The starting design was an antibody Fv that did not settle into any reliable position on its target, a Microcystis protein containing a type I restriction-modification enzyme R subunit C-terminal domain. All structures and binding outcomes here came from computation, not experiment.

Target: MRIADLIFSKYTRKQGEFLDFILAQYIRSGVGELDREKLPKLIEIKYHTINEAISQLGDIQEISGLFMSFQAYLYRSEVA

Starting design: VH: QVQLQESGAEVMKPGASVKISCKATGYTFTYNSVEWVKQRPGHGLEWIGEIEFNNGNTYYNEKFKGKATFTADTSSNTAYMQLSSLTSEDSAVYYCARKYLLNSYWGQGTTLTVSS VL: DIELTQSPATLSVTPGDSVSLSCRASQSISIKVHWYQQKSHESPRLLIKYADLLLSGIPSRFSGSGSGTDFTLSINSVETEDFGMYFCQQNGGDVITFGGGTKLEIK

Predicted complex (target, then binder):
Amino acid sequence: MRIADLIFSKYTRKQGEFLDFILAQYIRSGVGELDREKLPKLIEIKYHTINEAISQLGDIQEISGLFMSFQAYLYRSEVA
Amino acid sequence: QVQLQESGAEVMKPGASVKISCKATGYTFTYNSVEWVKQRPGHGLEWIGEIEFNNGNTYYNEKFKGKATFTADTSSNTAYMQLSSLTSEDSAVYYCARKYLLNSYWGQGTTLTVSS
Amino acid sequence: DIELTQSPATLSVTPGDSVSLSCRASQSISIKVHWYQQKSHESPRLLIKYADLLLSGIPSRFSGSGSGTDFTLSINSVETEDFGMYFCQQNGGDVITFGGGTKLEIK
Repeated sequence: MRIADLIFSKYTRKQGEFLDFILAQYIRSGVGELDREKLPKLIEIKYHTINEAISQLGDIQEISGLFMSFQAYLYRSEVA
Repeated sequence: QVQLQESGAEVMKPGASVKISCKATGYTFTYNSVEWVKQRPGHGLEWIGEIEFNNGNTYYNEKFKGKATFTADTSSNTAYMQLSSLTSEDSAVYYCARKYLLNSYWGQGTTLTVSS
Repeated sequence: DIELTQSPATLSVTPGDSVSLSCRASQSISIKVHWYQQKSHESPRLLIKYADLLLSGIPSRFSGSGSGTDFTLSINSVETEDFGMYFCQQNGGDVITFGGGTKLEIK
């Protein structure tokens, strides 16, 4: 059993599709290598729940803002 | 290697019911949903719906409500689709599919023939 | 429901030709179109996700483009193993729908 299977099995259909889309956009951007296990956790920390993130992120431009936020978060994580 | 194995071809009479199975192999744990798709010559691919494997929640294309019923057995990594009140319009190849990461994995298809 | 219209219905080409297959959505979809190949007597195979993301193991002669309502699958220098059916799929609405398909056949 892979860690990614464990993560996505936790989420509903809509949550899983959202995470799949975000992961695809992250890979497409070429911005570093984010551990696929960490991405759902980072979304939940920023937006409290995946459902809240889905409701606030409507299209590709808003997803680009999510990438910039995650990139900035990863580079500043040593401050915590 | 993820593989989806569907049950074998079925020949049924009108009015009967049939249950098609879809077993995941290559992993001991199921992904969160299994989709079902119908294919007839000349009609392309039709999404029937899906079942969220771990919680049993189902989503049906309105066209197939009352025709298809999804269930899942997490202990055997197997999803099921029952088709009821069969007619000749139900003769088709039926696929199950599962998403894993960015990829999509499809069963080999189950050919259903409904004939009088 | 979001309808997907694929054109042309059939495309006859010689190996080595480059082709483009069209998929048009009845309304704008922010997530996009996924592209599948289906050869005779086989299950569909996912080629491209989210309009232009080529999956691992898919030959680089395949590419995708488009956003909004108009999407294109392109094949540079068609090879003999490329003949078959091509379907677009949308997952932008509540109900998943597929295009009617384009048959790529040898001239």

Residues were numbered sequentially along each chain. Each candidate was made from, and compared with, the best design so far, called the reference.

With light-chain Y50E in CDR-L2, the binder was predicted to grip the target worse. Neither version could be placed reliably, so no contacts explained the cost of trading a ring for a carboxylate.

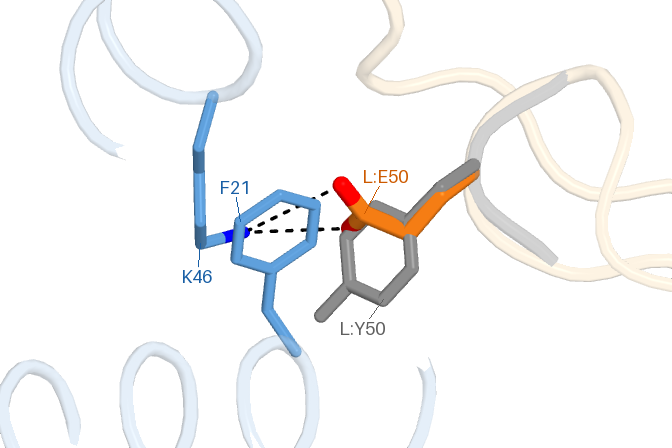
Light-chain Y50E near target Phe21 and Lys46, with the old side chain overlaid in gray, the new one orange and target residues blue. In every panel, a dashed line is a polar contact in that particular model; a bond that most other predictions lack is treated as absent in the text.

The light-chain G92K substitution greatly enhanced predicted affinity. Where CDR-L3 had offered no side chain, lysine formed a salt bridge with target Asp59, plausibly helping to fix an orientation. This candidate became the reference.

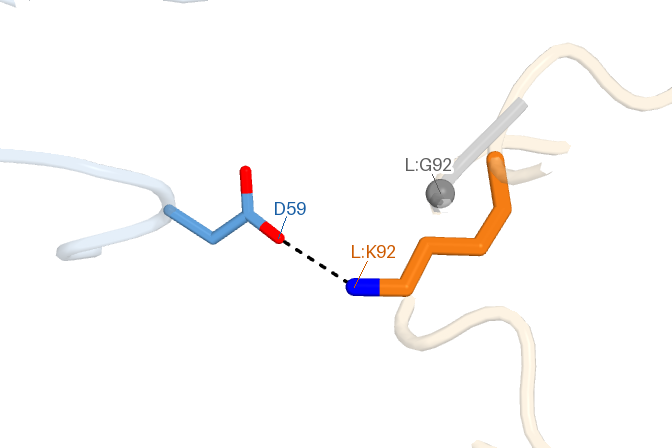
Light-chain G92K beside target Asp59.

According to the structural model, light-chain S30D and K32F together increased binding, and both were kept. The binder shifted, and CDR-L1 position 30 exchanged a hydrogen bond to target Gln61 for one to His48. Position 32 gave up its salt bridge with target Asp59 but lay against Lys46 as well as Phe21, whose hydrocarbon portions probably suited an aromatic ring.

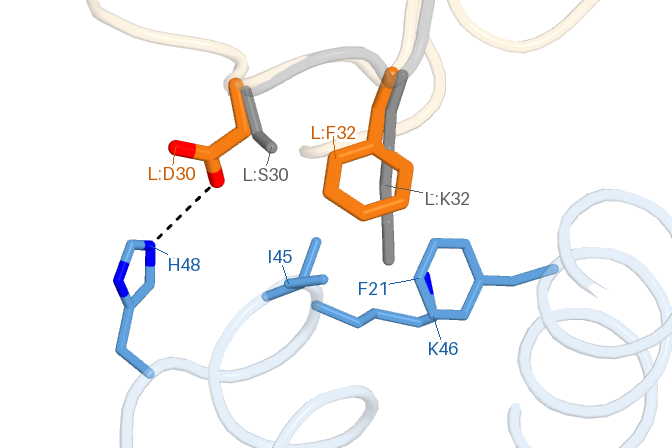
Light-chain S30D and K32F near target Phe21, Lys46 and His48.

The bottom line on heavy-chain E50W was essentially unchanged predicted binding, so the reference stood. Tryptophan in CDR-H2 still rested against target Arg13 but could not pair with its charge. Heavy-chain Glu35 took over that salt bridge, perhaps compensating.

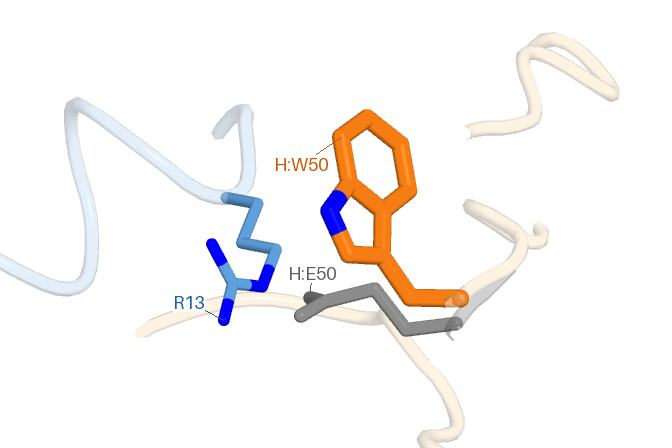
Heavy-chain E50W beside target Arg13.

With heavy-chain Y100I and light-chain K49Y, the modelled grip was far worse. Position 100 in CDR-H3 only grazed the target either way, whereas the framework lysine had formed a salt bridge with target Asp20 and the tyrosine made no lasting contact. That lost charge pair was the likelier cause.

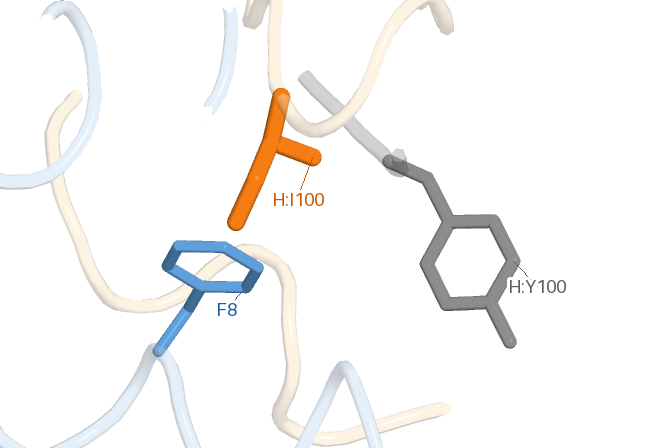
Heavy-chain Y100I near target Phe8.

The heavy-chain L102N and light-chain N91D substitutions sharply reduced computed affinity. The CDR-H3 leucine had nestled against target Leu23, Ala24 and Ile27, a nonpolar helix surface that polar asparagine scarcely reached and presumably suited poorly. Light-chain position 91 also lost its faint contact with target Glu17.

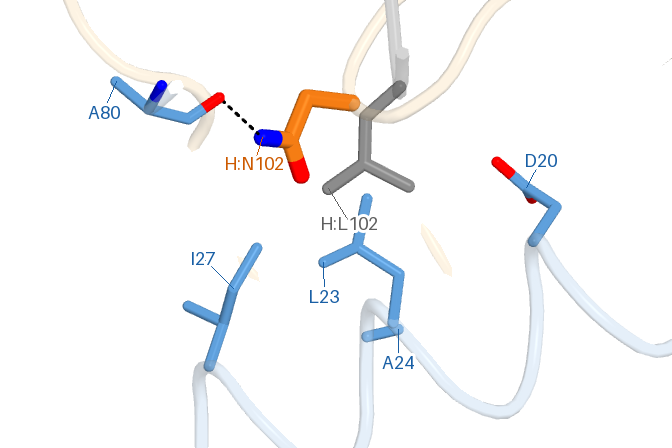
Heavy-chain L102N near target Leu23, Ala24 and Ile27.

In the model, heavy-chain Y100E and S104T with light-chain L55I and V95P increased binding, and all four entered the reference. Their own contacts did not explain why: heavy-chain Glu100 merely brushed target Asp20, and the others had no persistent partner. Elsewhere, heavy-chain Glu52 settled against target Arg13, while heavy-chain Tyr31 let go of target Asp20.

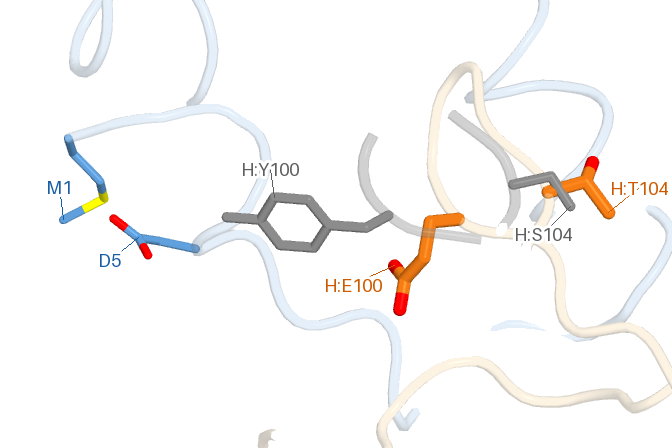
Heavy-chain Y100E and S104T with target Met1 and Asp5.

For heavy-chain E52R and K99L with light-chain F32L and D94E, the result was much poorer predicted binding. Heavy-chain position 52 lost its hydrogen bond to the target's Arg13 backbone and brought a positive charge alongside, while heavy-chain Leu99 could not keep the salt bridge to target Glu17. Light-chain Glu94 paired with target Lys14 but no longer Arg13. Since light-chain Leu32 retained its partners, disrupted charge pairing seemed the better explanation.

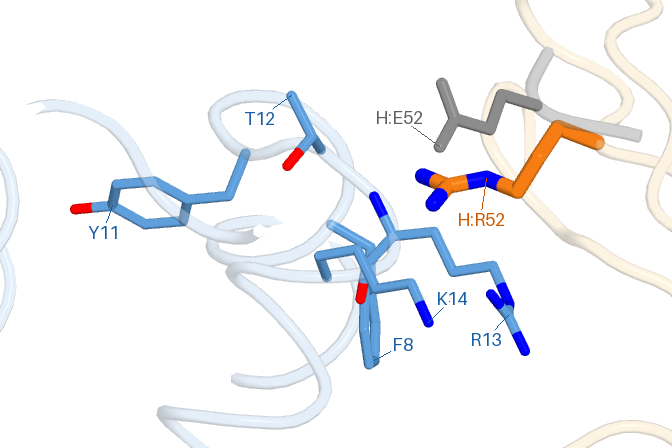
Heavy-chain E52R near target Thr12, Arg13 and Lys14.

With light-chain Y50W and D52F, the binder was expected to grip far worse, and its placement became uncertain. In CDR-L2, Tyr50 had lain across target Asp20, Phe21 and Ala24, hydrogen-bonding to Asp20 and the Phe21 backbone, while light-chain Asp52 had paired with target Arg28. The bulkier replacements lacked the hydroxyl and the charge, and either absence could have mattered.

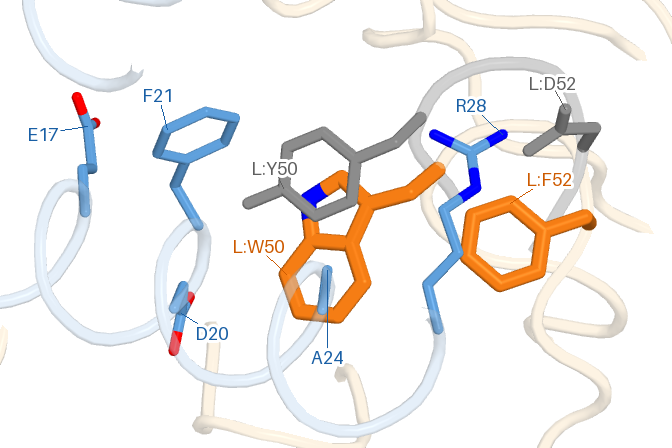
Light-chain Y50W and D52F near target Asp20, Phe21 and Arg28.

Heavy-chain Y31R with light-chain D30A, Y50M and I96T greatly reduced predicted affinity, leaving no dependable binding geometry. Heavy-chain Tyr31 and light-chain Ile96 had been peripheral. Suspicion fell more on removing the light-chain Asp30 hydrogen bond to target His48, and on again replacing light-chain Tyr50.

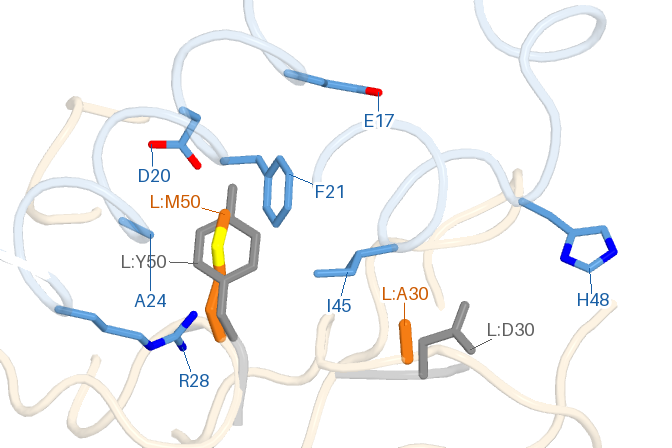
Light-chain Y50M and D30A near target Asp20, Phe21 and His48.

According to the model, heavy-chain N54D and L101V with light-chain F32L and K92I decreased binding markedly. In CDR-H3, Leu101 had reached target Phe8, Leu19, Asp20, Leu23 and Phe70; the shorter valine kept only Phe8 and Leu23, probably underfilling this largely hydrophobic site. Hydrogen bonds also vanished from heavy-chain position 54 to the target's Ser9 backbone and from light-chain positions 30 and 92 to target His48, so no single mutation could be blamed.

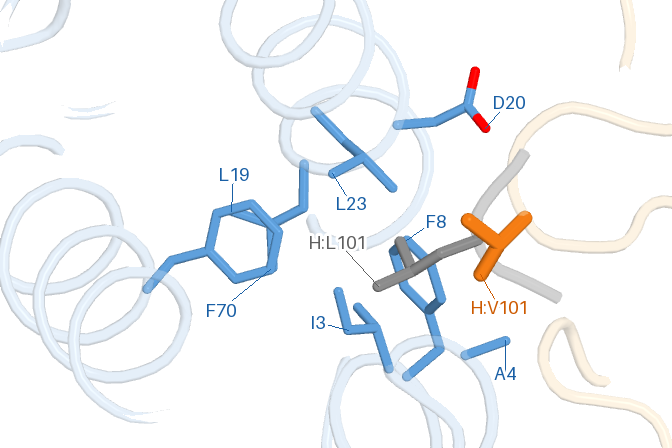
Heavy-chain L101V among target Phe8, Leu19, Leu23 and Phe70.

The bottom line on heavy-chain K99S and L101E with light-chain I31G and K92G was far poorer computed binding. Glutamate only skimmed the site leucine had filled, consistent with the cost of burying a charge. Serine forfeited the salt bridge to target Glu17, and neither glycine held a contact, ending the lysine's hydrogen bond to target His48.

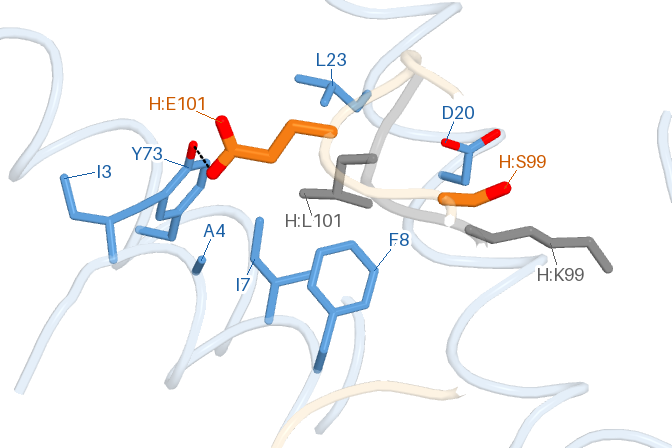
Heavy-chain L101E and K99S with target Phe8, Asp20 and Leu23.

With heavy-chain T30D, Y31V, N32Y and K99R, the predicted grip was about the same, and the reference was retained. CDR-H1 traded hydrogen bonds to the backbone of target Ser9 and Tyr11 for packing against Phe8, Arg13 and Gly16. Heavy-chain Arg99 preserved the salt bridge with target Glu17, suggesting that either positive side chain could serve.

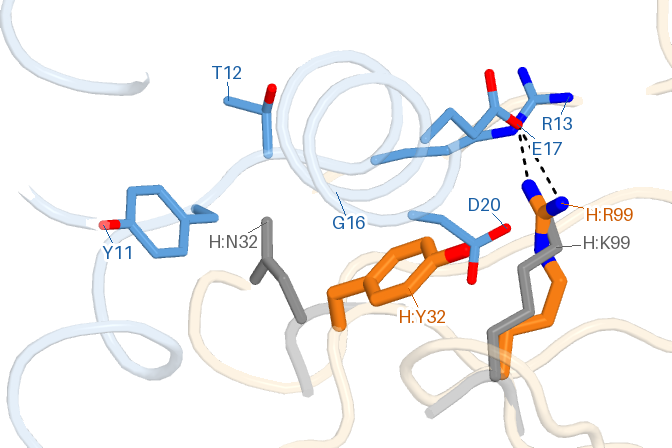
Heavy-chain N32Y and K99R near target Arg13, Gly16 and Glu17.

The heavy-chain Y27M and light-chain D30H substitutions reduced modelled affinity. The CDR-H1 methionine gained only a glancing contact with target Ile7, while histidine failed to keep aspartate's hydrogen bond to target His48. The binder also shifted, separating heavy-chain Leu101 from target Phe70 and light-chain Phe32 from target Lys46.

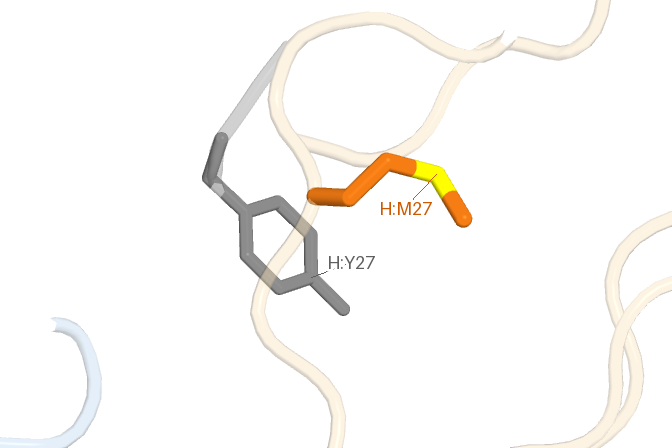
Heavy-chain Y27M, with no target residue close enough to draw.

In the structural model, light-chain N91F decreased binding. This CDR-L3 asparagine had only brushed target Arg13 and Glu17, and phenylalanine found no stable partner. The ring may instead have disturbed its surroundings, because heavy-chain Lys99 lost its salt bridge with target Glu17, as did light-chain Asp94 with target Lys14.

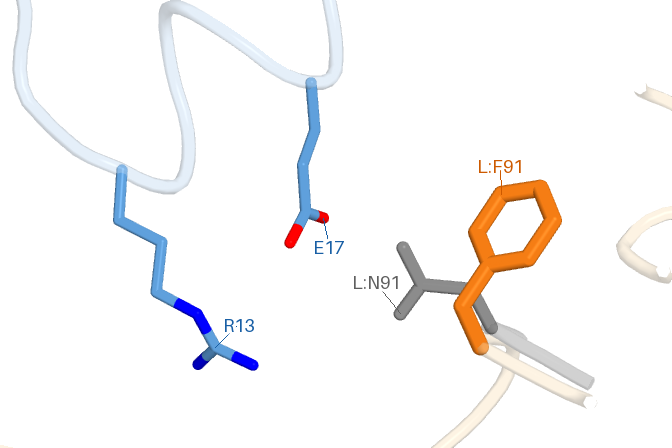
Light-chain N91F near target Arg13 and Glu17.

For light-chain D30L and N91Y, the upshot was much poorer predicted binding. Leucine could not hydrogen-bond to target His48, and tyrosine hardly touched target Glu17. Losses extended to the heavy chain, where Trp47, Asn54 and Leu101 parted from target Arg13, Ser9 and Phe70, respectively.

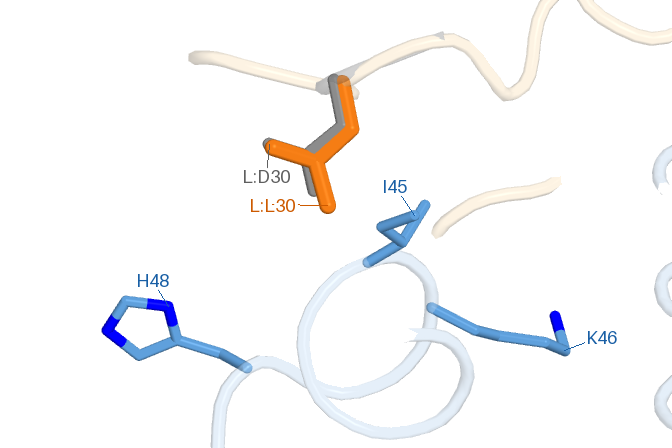
Light-chain D30L near target Ile45, Lys46 and His48.

With heavy-chain L101M and light-chain L53R, the modelled grip was far worse, and the binder could no longer be placed reliably. Methionine may have fitted the hydrophobic site less well than branched leucine, or arginine may have been unwelcome where the CDR-L2 leucine had rested on target Ala24.

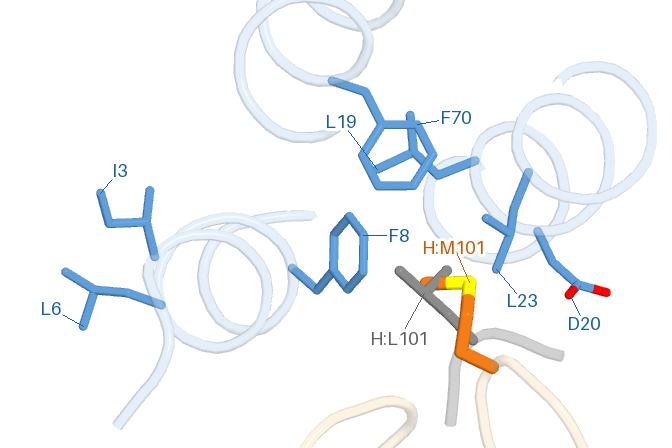
Heavy-chain L101M among target Phe8, Leu19, Leu23 and Phe70.

The best design therefore carried heavy-chain Y100E and S104T and light-chain S30D, K32F, L55I, G92K and V95P. It was predicted to bind far better than the start, with moderate confidence in its interface.

Final design: VH: QVQLQESGAEVMKPGASVKISCKATGYTFTYNSVEWVKQRPGHGLEWIGEIEFNNGNTYYNEKFKGKATFTADTSSNTAYMQLSSLTSEDSAVYYCARKELLNTYWGQGTTLTVSS VL: DIELTQSPATLSVTPGDSVSLSCRASQSIDIFVHWYQQKSHESPRLLIKYADLLISGIPSRFSGSGSGTDFTLSINSVETEDFGMYFCQQNKGDPITFGGGTKLEIK

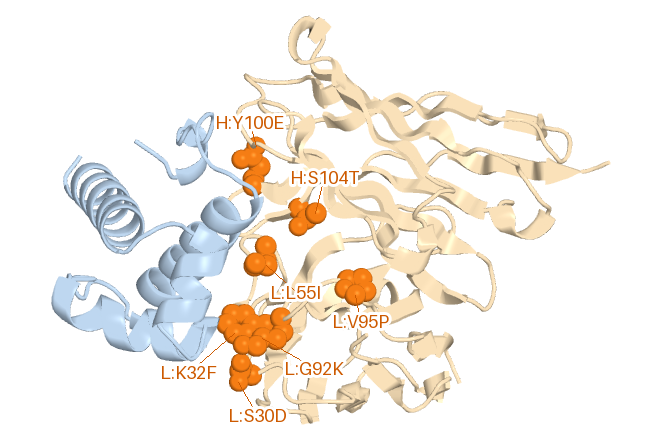
The final complex, with the target pale blue, the binder pale orange and side chains that differ from the start as orange spheres.

The predictions favored a nonpolar center: leucines at heavy-chain 101 and 102 against target Phe8, Leu19, Leu23, Ala24 and Phe70, with light-chain Phe32 and Tyr50 around target Phe21 and light-chain Leu53 on target Ala24. Around it they favored complementary charges. Heavy-chain Glu50 and light-chain Asp94 and Asp52 met the target's basic Arg13, Lys14 and Arg28, while positive side chains at heavy-chain 99 and light-chain 49 met its Glu17 and Asp20. Light-chain Asp30 and Lys92 supplied hydrogen bonds to target His48.

CDR-H1 and heavy-chain position 50 showed room for variation. The predictions disfavored replacing light-chain Tyr50 or Asp30, putting a ring at light-chain 91, making the CDR-H3 leucines smaller or polar, and removing salt bridges without a substitute, although most of these cautions rested on mutations tested in combination.